Nanobody variants against a bacterial helix-turn-helix transcriptional regulator

The nanobody covers a patch of helices and adjoining loops on its target, a bacterial helix-turn-helix transcriptional regulator. The surface includes a serine, a proline and a glycine in a row, with histidine, phenylalanine and basic side chains nearby.

Target sequence: MRRRRTSRPRVRLNPQAVWEHLSRRDMTQNELARAAGISPGHISFLMNGKRSPSPGVRRRLRAALGVTDFDELFILESPRE

Starting nanobody: QLQLVETGGGLVKPGGSLRLSCVVSGFTLSGYLMAWVRQAPGKELEWVSEIFQDFNLIYYADSVKGRFTISTDNAKNTLYLQMSSLKPEDTAVYYCARIDIPDDGQKVYWGQGTQVTVSS

Computed backbone of the complex, before any changes:
Amino acid sequence: MRRRRTSRPRVRLNPQAVWEHLSRRDMTQNELARAAGISPGHISFLMNGKRSPSPGVRRRLRAALGVTDFDELFILESPRE
Amino acid sequence: QLQLVETGGGLVKPGGSLRLSCVVSGFTLSGYLMAWVRQAPGKELEWVSEIFQDFNLIYYADSVKGRFTISTDNAKNTLYLQMSSLKPEDTAVYYCARIDIPDDGQKVYWGQGTQVTVSS
Repeated sequence: MRRRRTSRPRVRLNPQAVWEHLSRRDMTQNELARAAGISPGHISFLMNGKRSPSPGVRRRLRAALGVTDFDELFILESPRE
Repeated sequence: QLQLVETGGGLVKPGGSLRLSCVVSGFTLSGYLMAWVRQAPGKELEWVSEIFQDFNLIYYADSVKGRFTISTDNAKNTLYLQMSSLKPEDTAVYYCARIDIPDDGQKVYWGQGTQVTVSS
């Protein structure tokens, strides 16, 4: 899919990927929020697609879950037509 | 101007109840993620409960589920925390907070806090 040069695709947290990583670490969603320095409501919004994670939040989420690659936790979405 | 003012704290015996109130001004409660956050002496902040009315979001920490209830009265621009079955470990300063999620992170606006002490 094509996007305009001046617009960026939306980044969305992949909730299934997050649940898989949480399960492997015996970690709750709220413990992830704490490790990433955000509130439980904030992580809930990310998991439900209501907000896009900022670059800083993305880095902290990767660090908290011990992952390095963007594609392990995040999805680039094209703007809706 | 934005203000959050907590009231309702005090000294209560274990098993007792208190209702905390947070009167807000400068914004409409239902349009924002609102929270009760507590800090016990020497401890890190704990997110006790959150509500975002426009998105039908309610959160409770595991330590308070079944004992605390968050609610609002939009006509009075007031956020509440009904606390029941209080325990000594609930002793803390309780803050009302508004949480904004801008593109560059998280921004928290704090009230002044109200002390809750649960002791024999």

All structures and binding effects here are computed, not measured, and may be mistaken. Numbering runs sequentially along each chain, without an antibody scheme. Every mutation is in the nanobody, and each variant is compared with its parent, the best design up to that point.

What does I101L do in CDR3?

Prediction: Modelled affinity stays about the same. Leucine lies against target H42, F45 and R51 just as isoleucine does, and an added backbone hydrogen bond to R51 brings no clear benefit. The parent keeps I101.

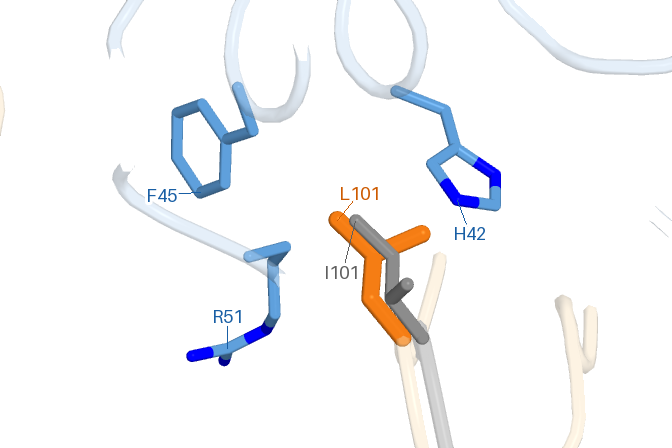
I101L, with the old side chain in gray, the new one in orange, and target H42, F45 and R51 in blue. In every panel, a dashed line is a polar contact in that particular model; the description keeps to bonds found in a majority of the models.

How does F55E in CDR2 fare?

Prediction: The modelled interaction gets stronger. Phenylalanine rests against target F45 and K50, whereas glutamate keeps the F45 contact and forms a salt bridge with K50. A negative charge probably suits this basic loop better than a ring does. F55E is carried forward.

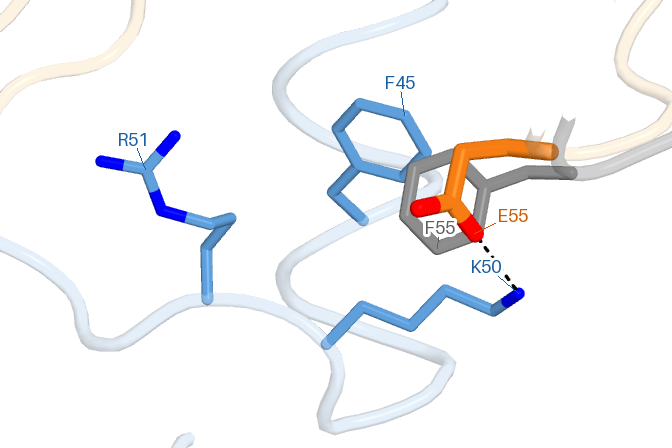
F55E beside target F45, K50 and R51.

What happens with E50D in CDR2?

Prediction: The variant is less likely to bind, by the model. The parent's glutamate hydrogen-bonds to target S39 and the backbone of G41. The shorter aspartate may be less well placed for those bonds, but the model gives no reliable structure to check.

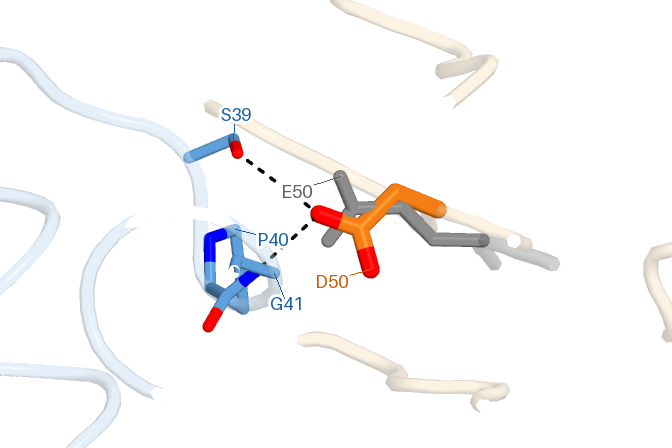
E50D beside target S39, P40 and G41.

What about E50R at the same position?

Prediction: Computed affinity falls sharply, and the nanobody's placement is uncertain. Arginine is longer, positive and a hydrogen-bond donor, so it presumably cannot replace glutamate as an acceptor for target S39 and G41.

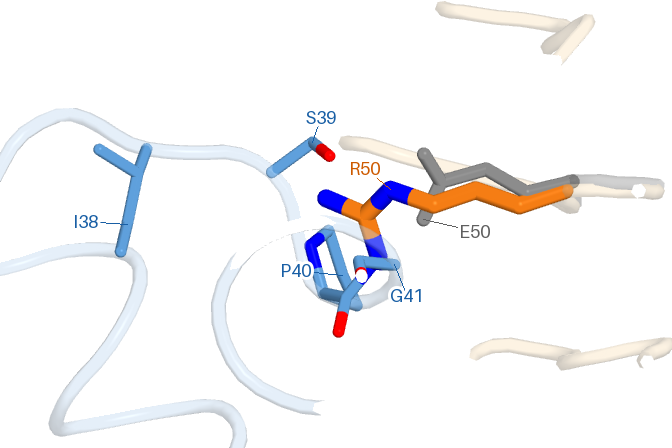
E50R laid onto the parent's pose, with target I38, S39, P40 and G41.

How does Y59T in CDR2 affect the interface?

Prediction: The modelled interaction weakens. Tyrosine lies against target N30 and P40, and the much smaller threonine may give up that coverage. With no dependable pose for the variant, this remains an inference.

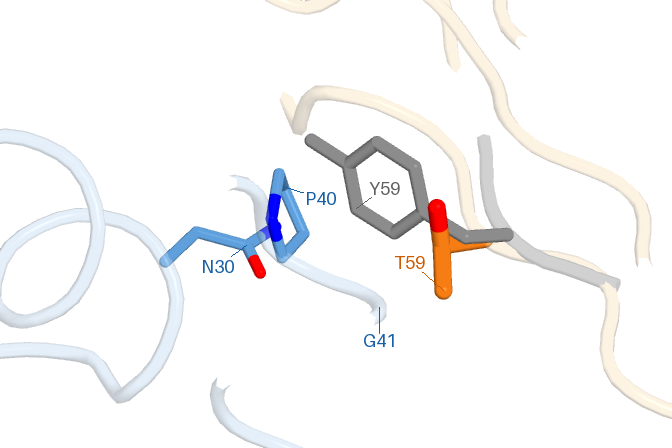
Y59T beside target N30, P40 and G41.

What if CDR3 takes I101F and Q106E together?

Prediction: Binding becomes less likely, by the model, which cannot place the variant confidently. In the parent, I101 touches target H42, F45 and R51, while Q106 touches target I38 and hydrogen-bonds to H42 and the S39 backbone. Phenylalanine adds bulk and glutamate removes a hydrogen-bond donor, so either could be responsible.

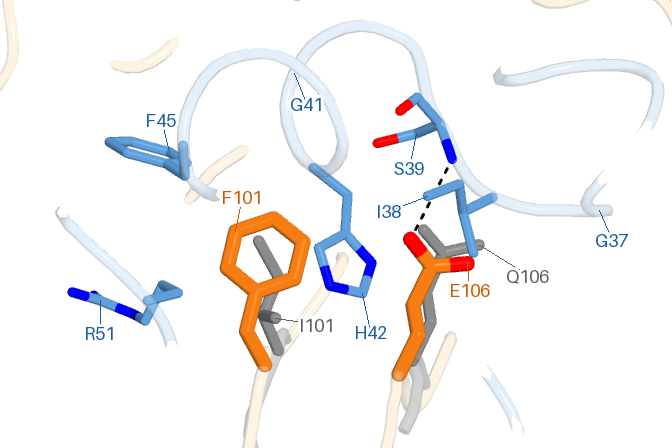
I101F and Q106E with target I38, S39, H42, F45 and R51.

How do E50D and I101L fare as a pair?

Prediction: Expected affinity falls, and no trustworthy pose emerges. Alone, E50D is unfavorable and I101L neutral, which points to the altered partner of target S39 and G41 as the likely cause.

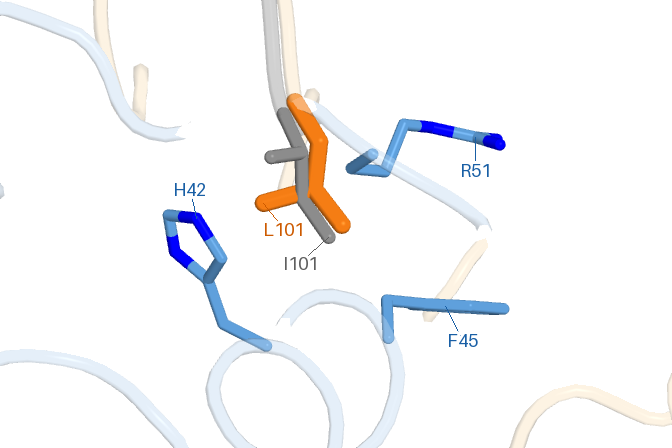
I101L from this pair, beside target H42, F45 and R51.

What does a ring at position 50, E50F, do?

Prediction: The variant is far less likely to bind, by the model. Its pose is unresolved, but phenylalanine cannot make glutamate's hydrogen bonds to target S39 and G41, and it may also crowd them.

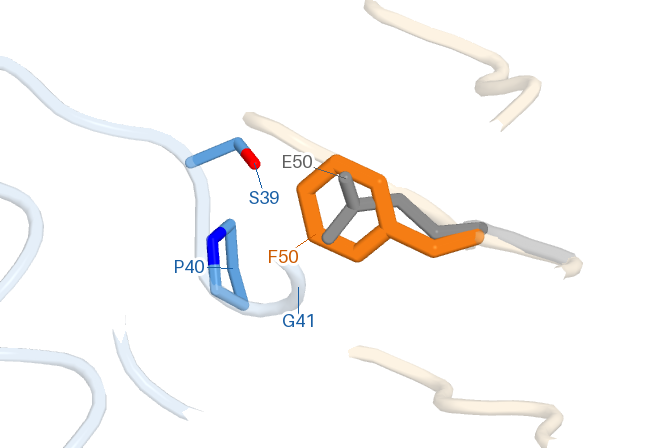
E50F laid onto the parent's pose, with target S39, P40 and G41.

And what does E50L do?

Prediction: The modelled interaction gets much weaker, again without a reliable structure. Leucine is smaller than phenylalanine but also nonpolar, suggesting that the lost bonds to target S39 and G41 matter beyond any crowding.

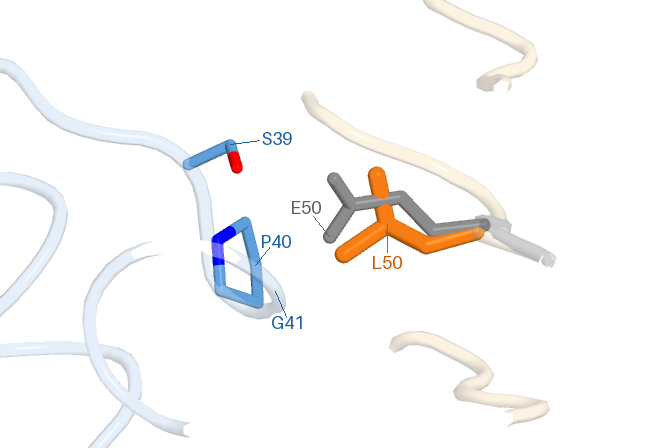
E50L laid onto the parent's pose, with target S39, P40 and G41.

What follows from D104Y in CDR3?

Prediction: Computed affinity drops. Aspartate only grazes target S54, and tyrosine only grazes S54 and R60. These faint contacts do not explain the decline.

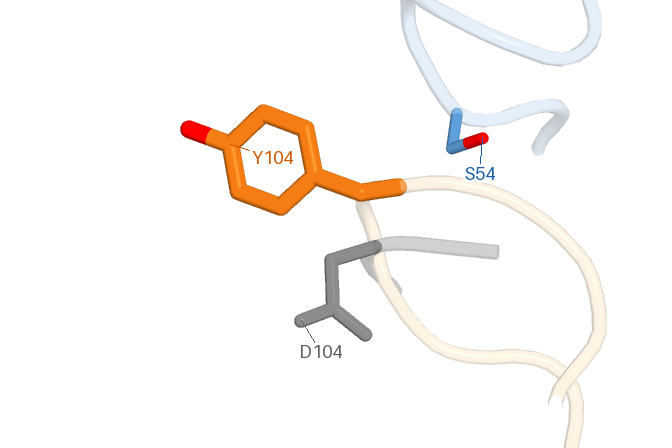
D104Y near target S54.

How does D104N compare with the parent?

Prediction: It is about as likely to bind, by the model. Position 104 trades a glancing contact with target S54 for one with R60, and the pose shifts. Nanobody F52 moves from target F45 to R51, and nanobody E55 leaves F45 and gains a salt bridge to R51. Nanobody L57 reaches target K50, while nanobody L33 loses target G41. Gains and losses may cancel, and the parent keeps D104.

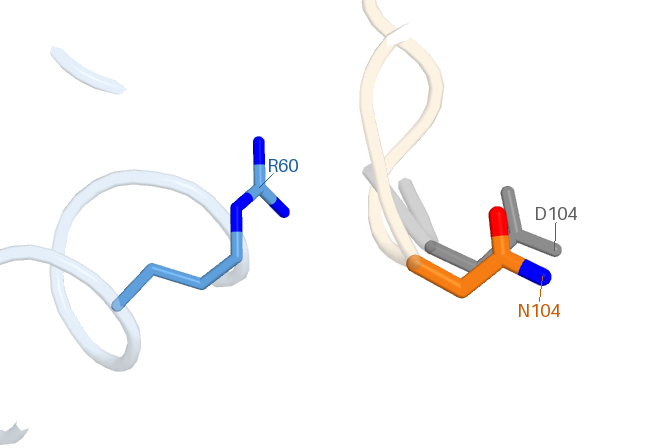
D104N near target R60, with the parent laid onto the new pose.

What is the effect of L57Y in CDR2?

Prediction: Modelled affinity rises. Leucine touches only target F45. Tyrosine keeps that contact, lies against target G41 and hydrogen-bonds to its backbone. Glycine leaves the main chain accessible, which plausibly suits a flat ring with a polar tip. L57Y joins F55E in the parent.

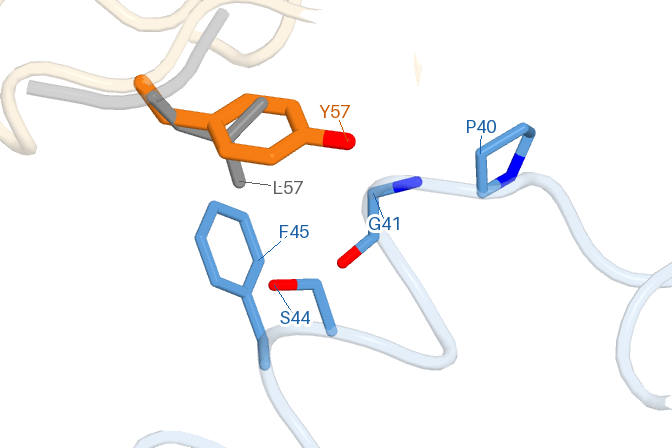
L57Y beside target P40, G41, S44 and F45.

What happens when F52H in CDR2 accompanies I99V in CDR3?

Prediction: The variant is more likely to bind, by the model. Histidine rests on target F45 as phenylalanine does, valine skims target S39 as isoleucine does, and nanobody E50 loses its contact with target P40. The contacts do not account for the gain, and neither mutation can be credited alone. Both are carried forward.

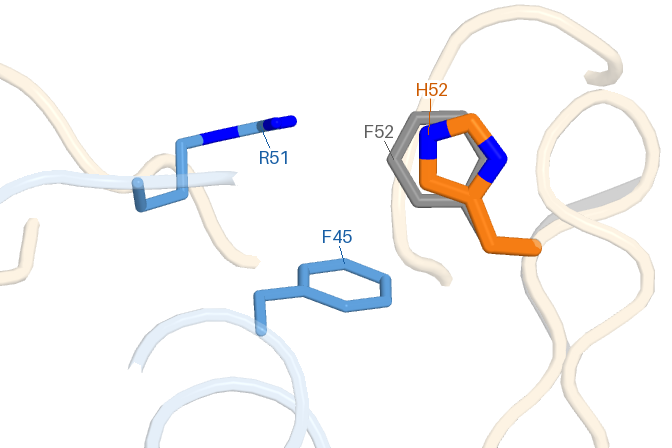
F52H beside target F45 and R51.

What does Y57R do to this parent?

Prediction: Expected affinity falls steeply. Tyrosine here covers target G41, S44 and F45 and bonds to the G41 backbone, whereas arginine offers only a hydrogen bond to S44. Nanobody L33 also loses target F45. The ring's broad contact with the helix appears hard to replace.

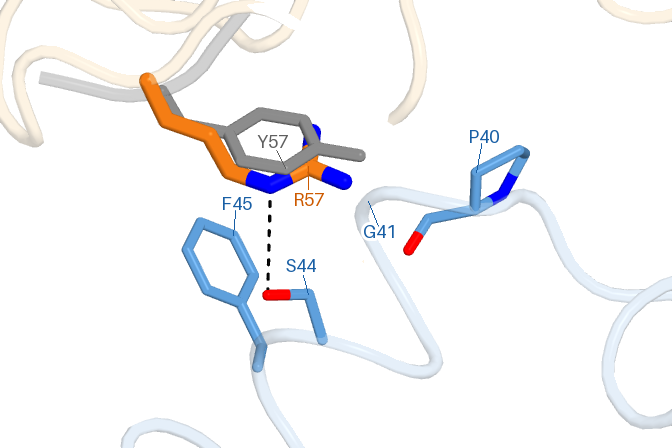
Y57R beside target P40, G41, S44 and F45.

How do E50D and Q106D behave together?

Prediction: The modelled interaction gets weaker. D50 keeps the hydrogen bonds to target S39 and G41. D106 gives up glutamine's contacts with target I38, S39 and H42, instead touching V57 and forming a salt bridge with R60 on the target. That may be a poor exchange, but E50D is unfavorable alone in an earlier parent, so Q106D's share is unclear.

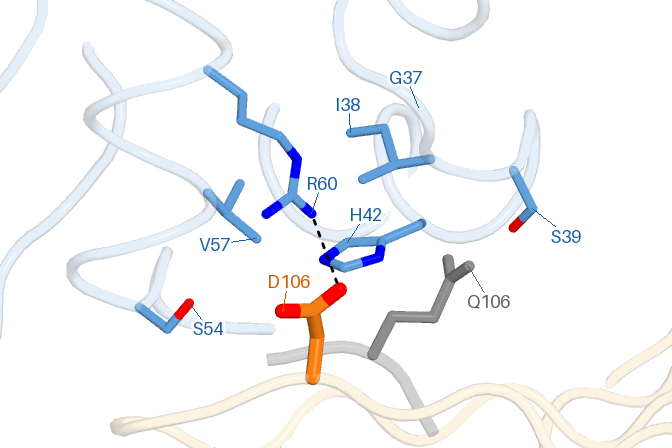
Q106D with target I38, S39, H42, V57 and R60.

What if Y57R is combined with D104N?

Prediction: Binding is much less likely, by the model. R57 touches target G41 and bonds to the P40 backbone, but lacks tyrosine's contacts with S44 and F45. Nanobody L33 loses target F45 too. Several new contacts, including a backbone hydrogen bond between N104 and target S52, do not compensate. The single variants suggest that Y57R drives the loss.

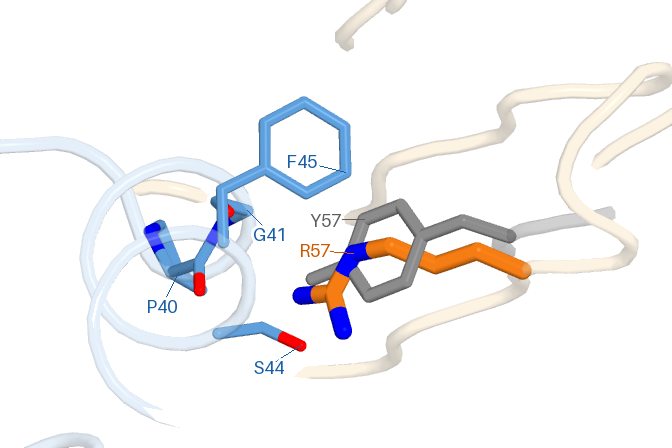
Y57R from this pair, beside target P40, G41, S44 and F45.

What comes of pairing E55D with I101L?

Prediction: Computed affinity declines. D55 retains target F45 and the salt bridge to K50, but no longer lies against that lysine. L101 keeps isoleucine's partners, while nanobody L33 loses target F45. Since I101L is neutral in the starting design, the shorter acid is the likelier cause, though it is not tested alone.

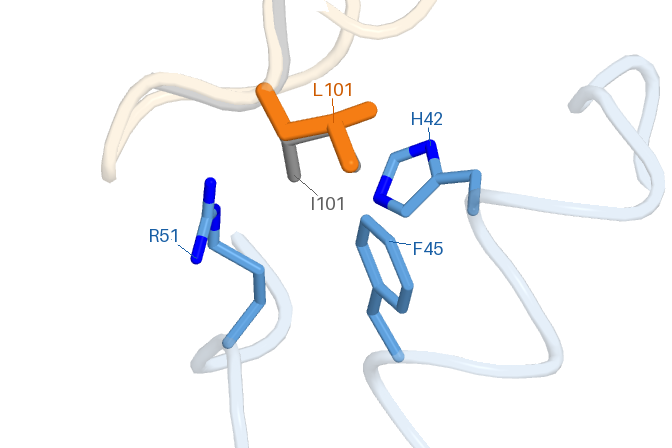
I101L from this pair, beside target H42, F45 and R51.

How does E50M fare?

Prediction: The modelled interaction weakens greatly, with no settled pose. Methionine resembles glutamate in length and flexibility but lacks its carboxylate, so reach alone seems insufficient at target S39 and G41.

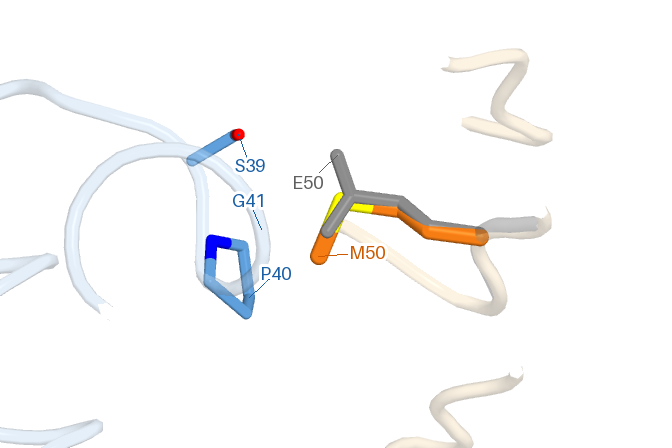
E50M laid onto the parent's pose, with target S39, P40 and G41.

What do L33F in CDR1 and D104Y in CDR3 do together?

Prediction: The variant is less likely to bind, by the model. F33 keeps leucine's contacts with target G41 and F45. Y104 now lies along target S52, P53 and S54 and bonds to the backbones of V11 and S52, but nanobody H52 and I101 both lose target F45. Those losses may outweigh the new contacts. D104Y is also unfavorable alone, leaving the effect of L33F uncertain.

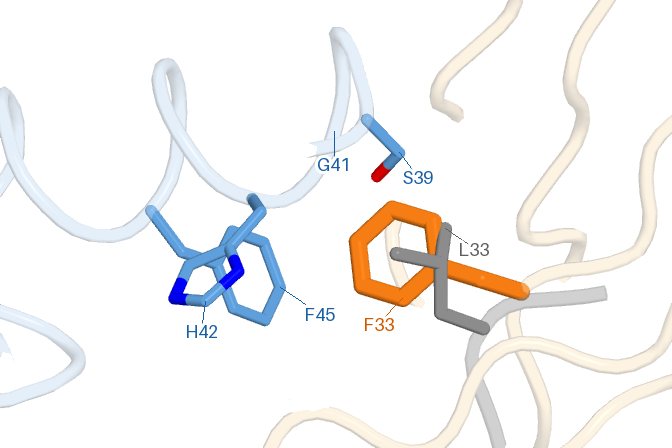
L33F beside target S39, G41, H42 and F45.

The best design overall carries F52H, F55E, L57Y and I99V. Its predicted affinity is far above that of the start, and its modelled interface is moderately confident.

Its sequence: QLQLVETGGGLVKPGGSLRLSCVVSGFTLSGYLMAWVRQAPGKELEWVSEIHQDENYIYYADSVKGRFTISTDNAKNTLYLQMSSLKPEDTAVYYCARVDIPDDGQKVYWGQGTQVTVSS

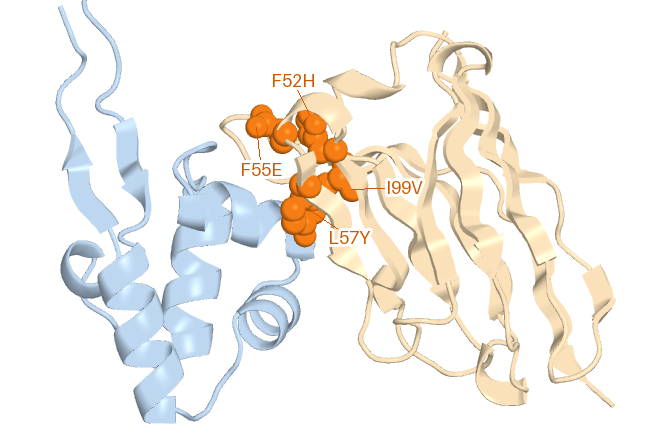
The whole complex, with the target in pale blue, the nanobody in pale orange and the side chains that differ from the start as orange spheres.

What does this target want from a binder? The predictions favor glutamate at nanobody position 50, bonded to target S39 and the G41 backbone, and tyrosine at 57, spread over target G41, S44 and F45. They also favor glutamate at 55 opposite target K50, and tyrosine at 59 against target P40. Isoleucine or leucine suits position 101, beside target H42, F45 and R51. Nanobody H52 and V99 are supported only as a pair, and Q106 looks worth keeping for its hydrogen bonds, though it is never changed alone.

The predictions most strongly disfavor nonpolar or positive side chains at nanobody position 50 and arginine at 57. Aspartate at 50, threonine at 59 and tyrosine at 104 carry smaller costs. Overall, they favor preserving the polar bonds at target S39 and G41 and the packing around target F45 over adding contacts at the edge of the site.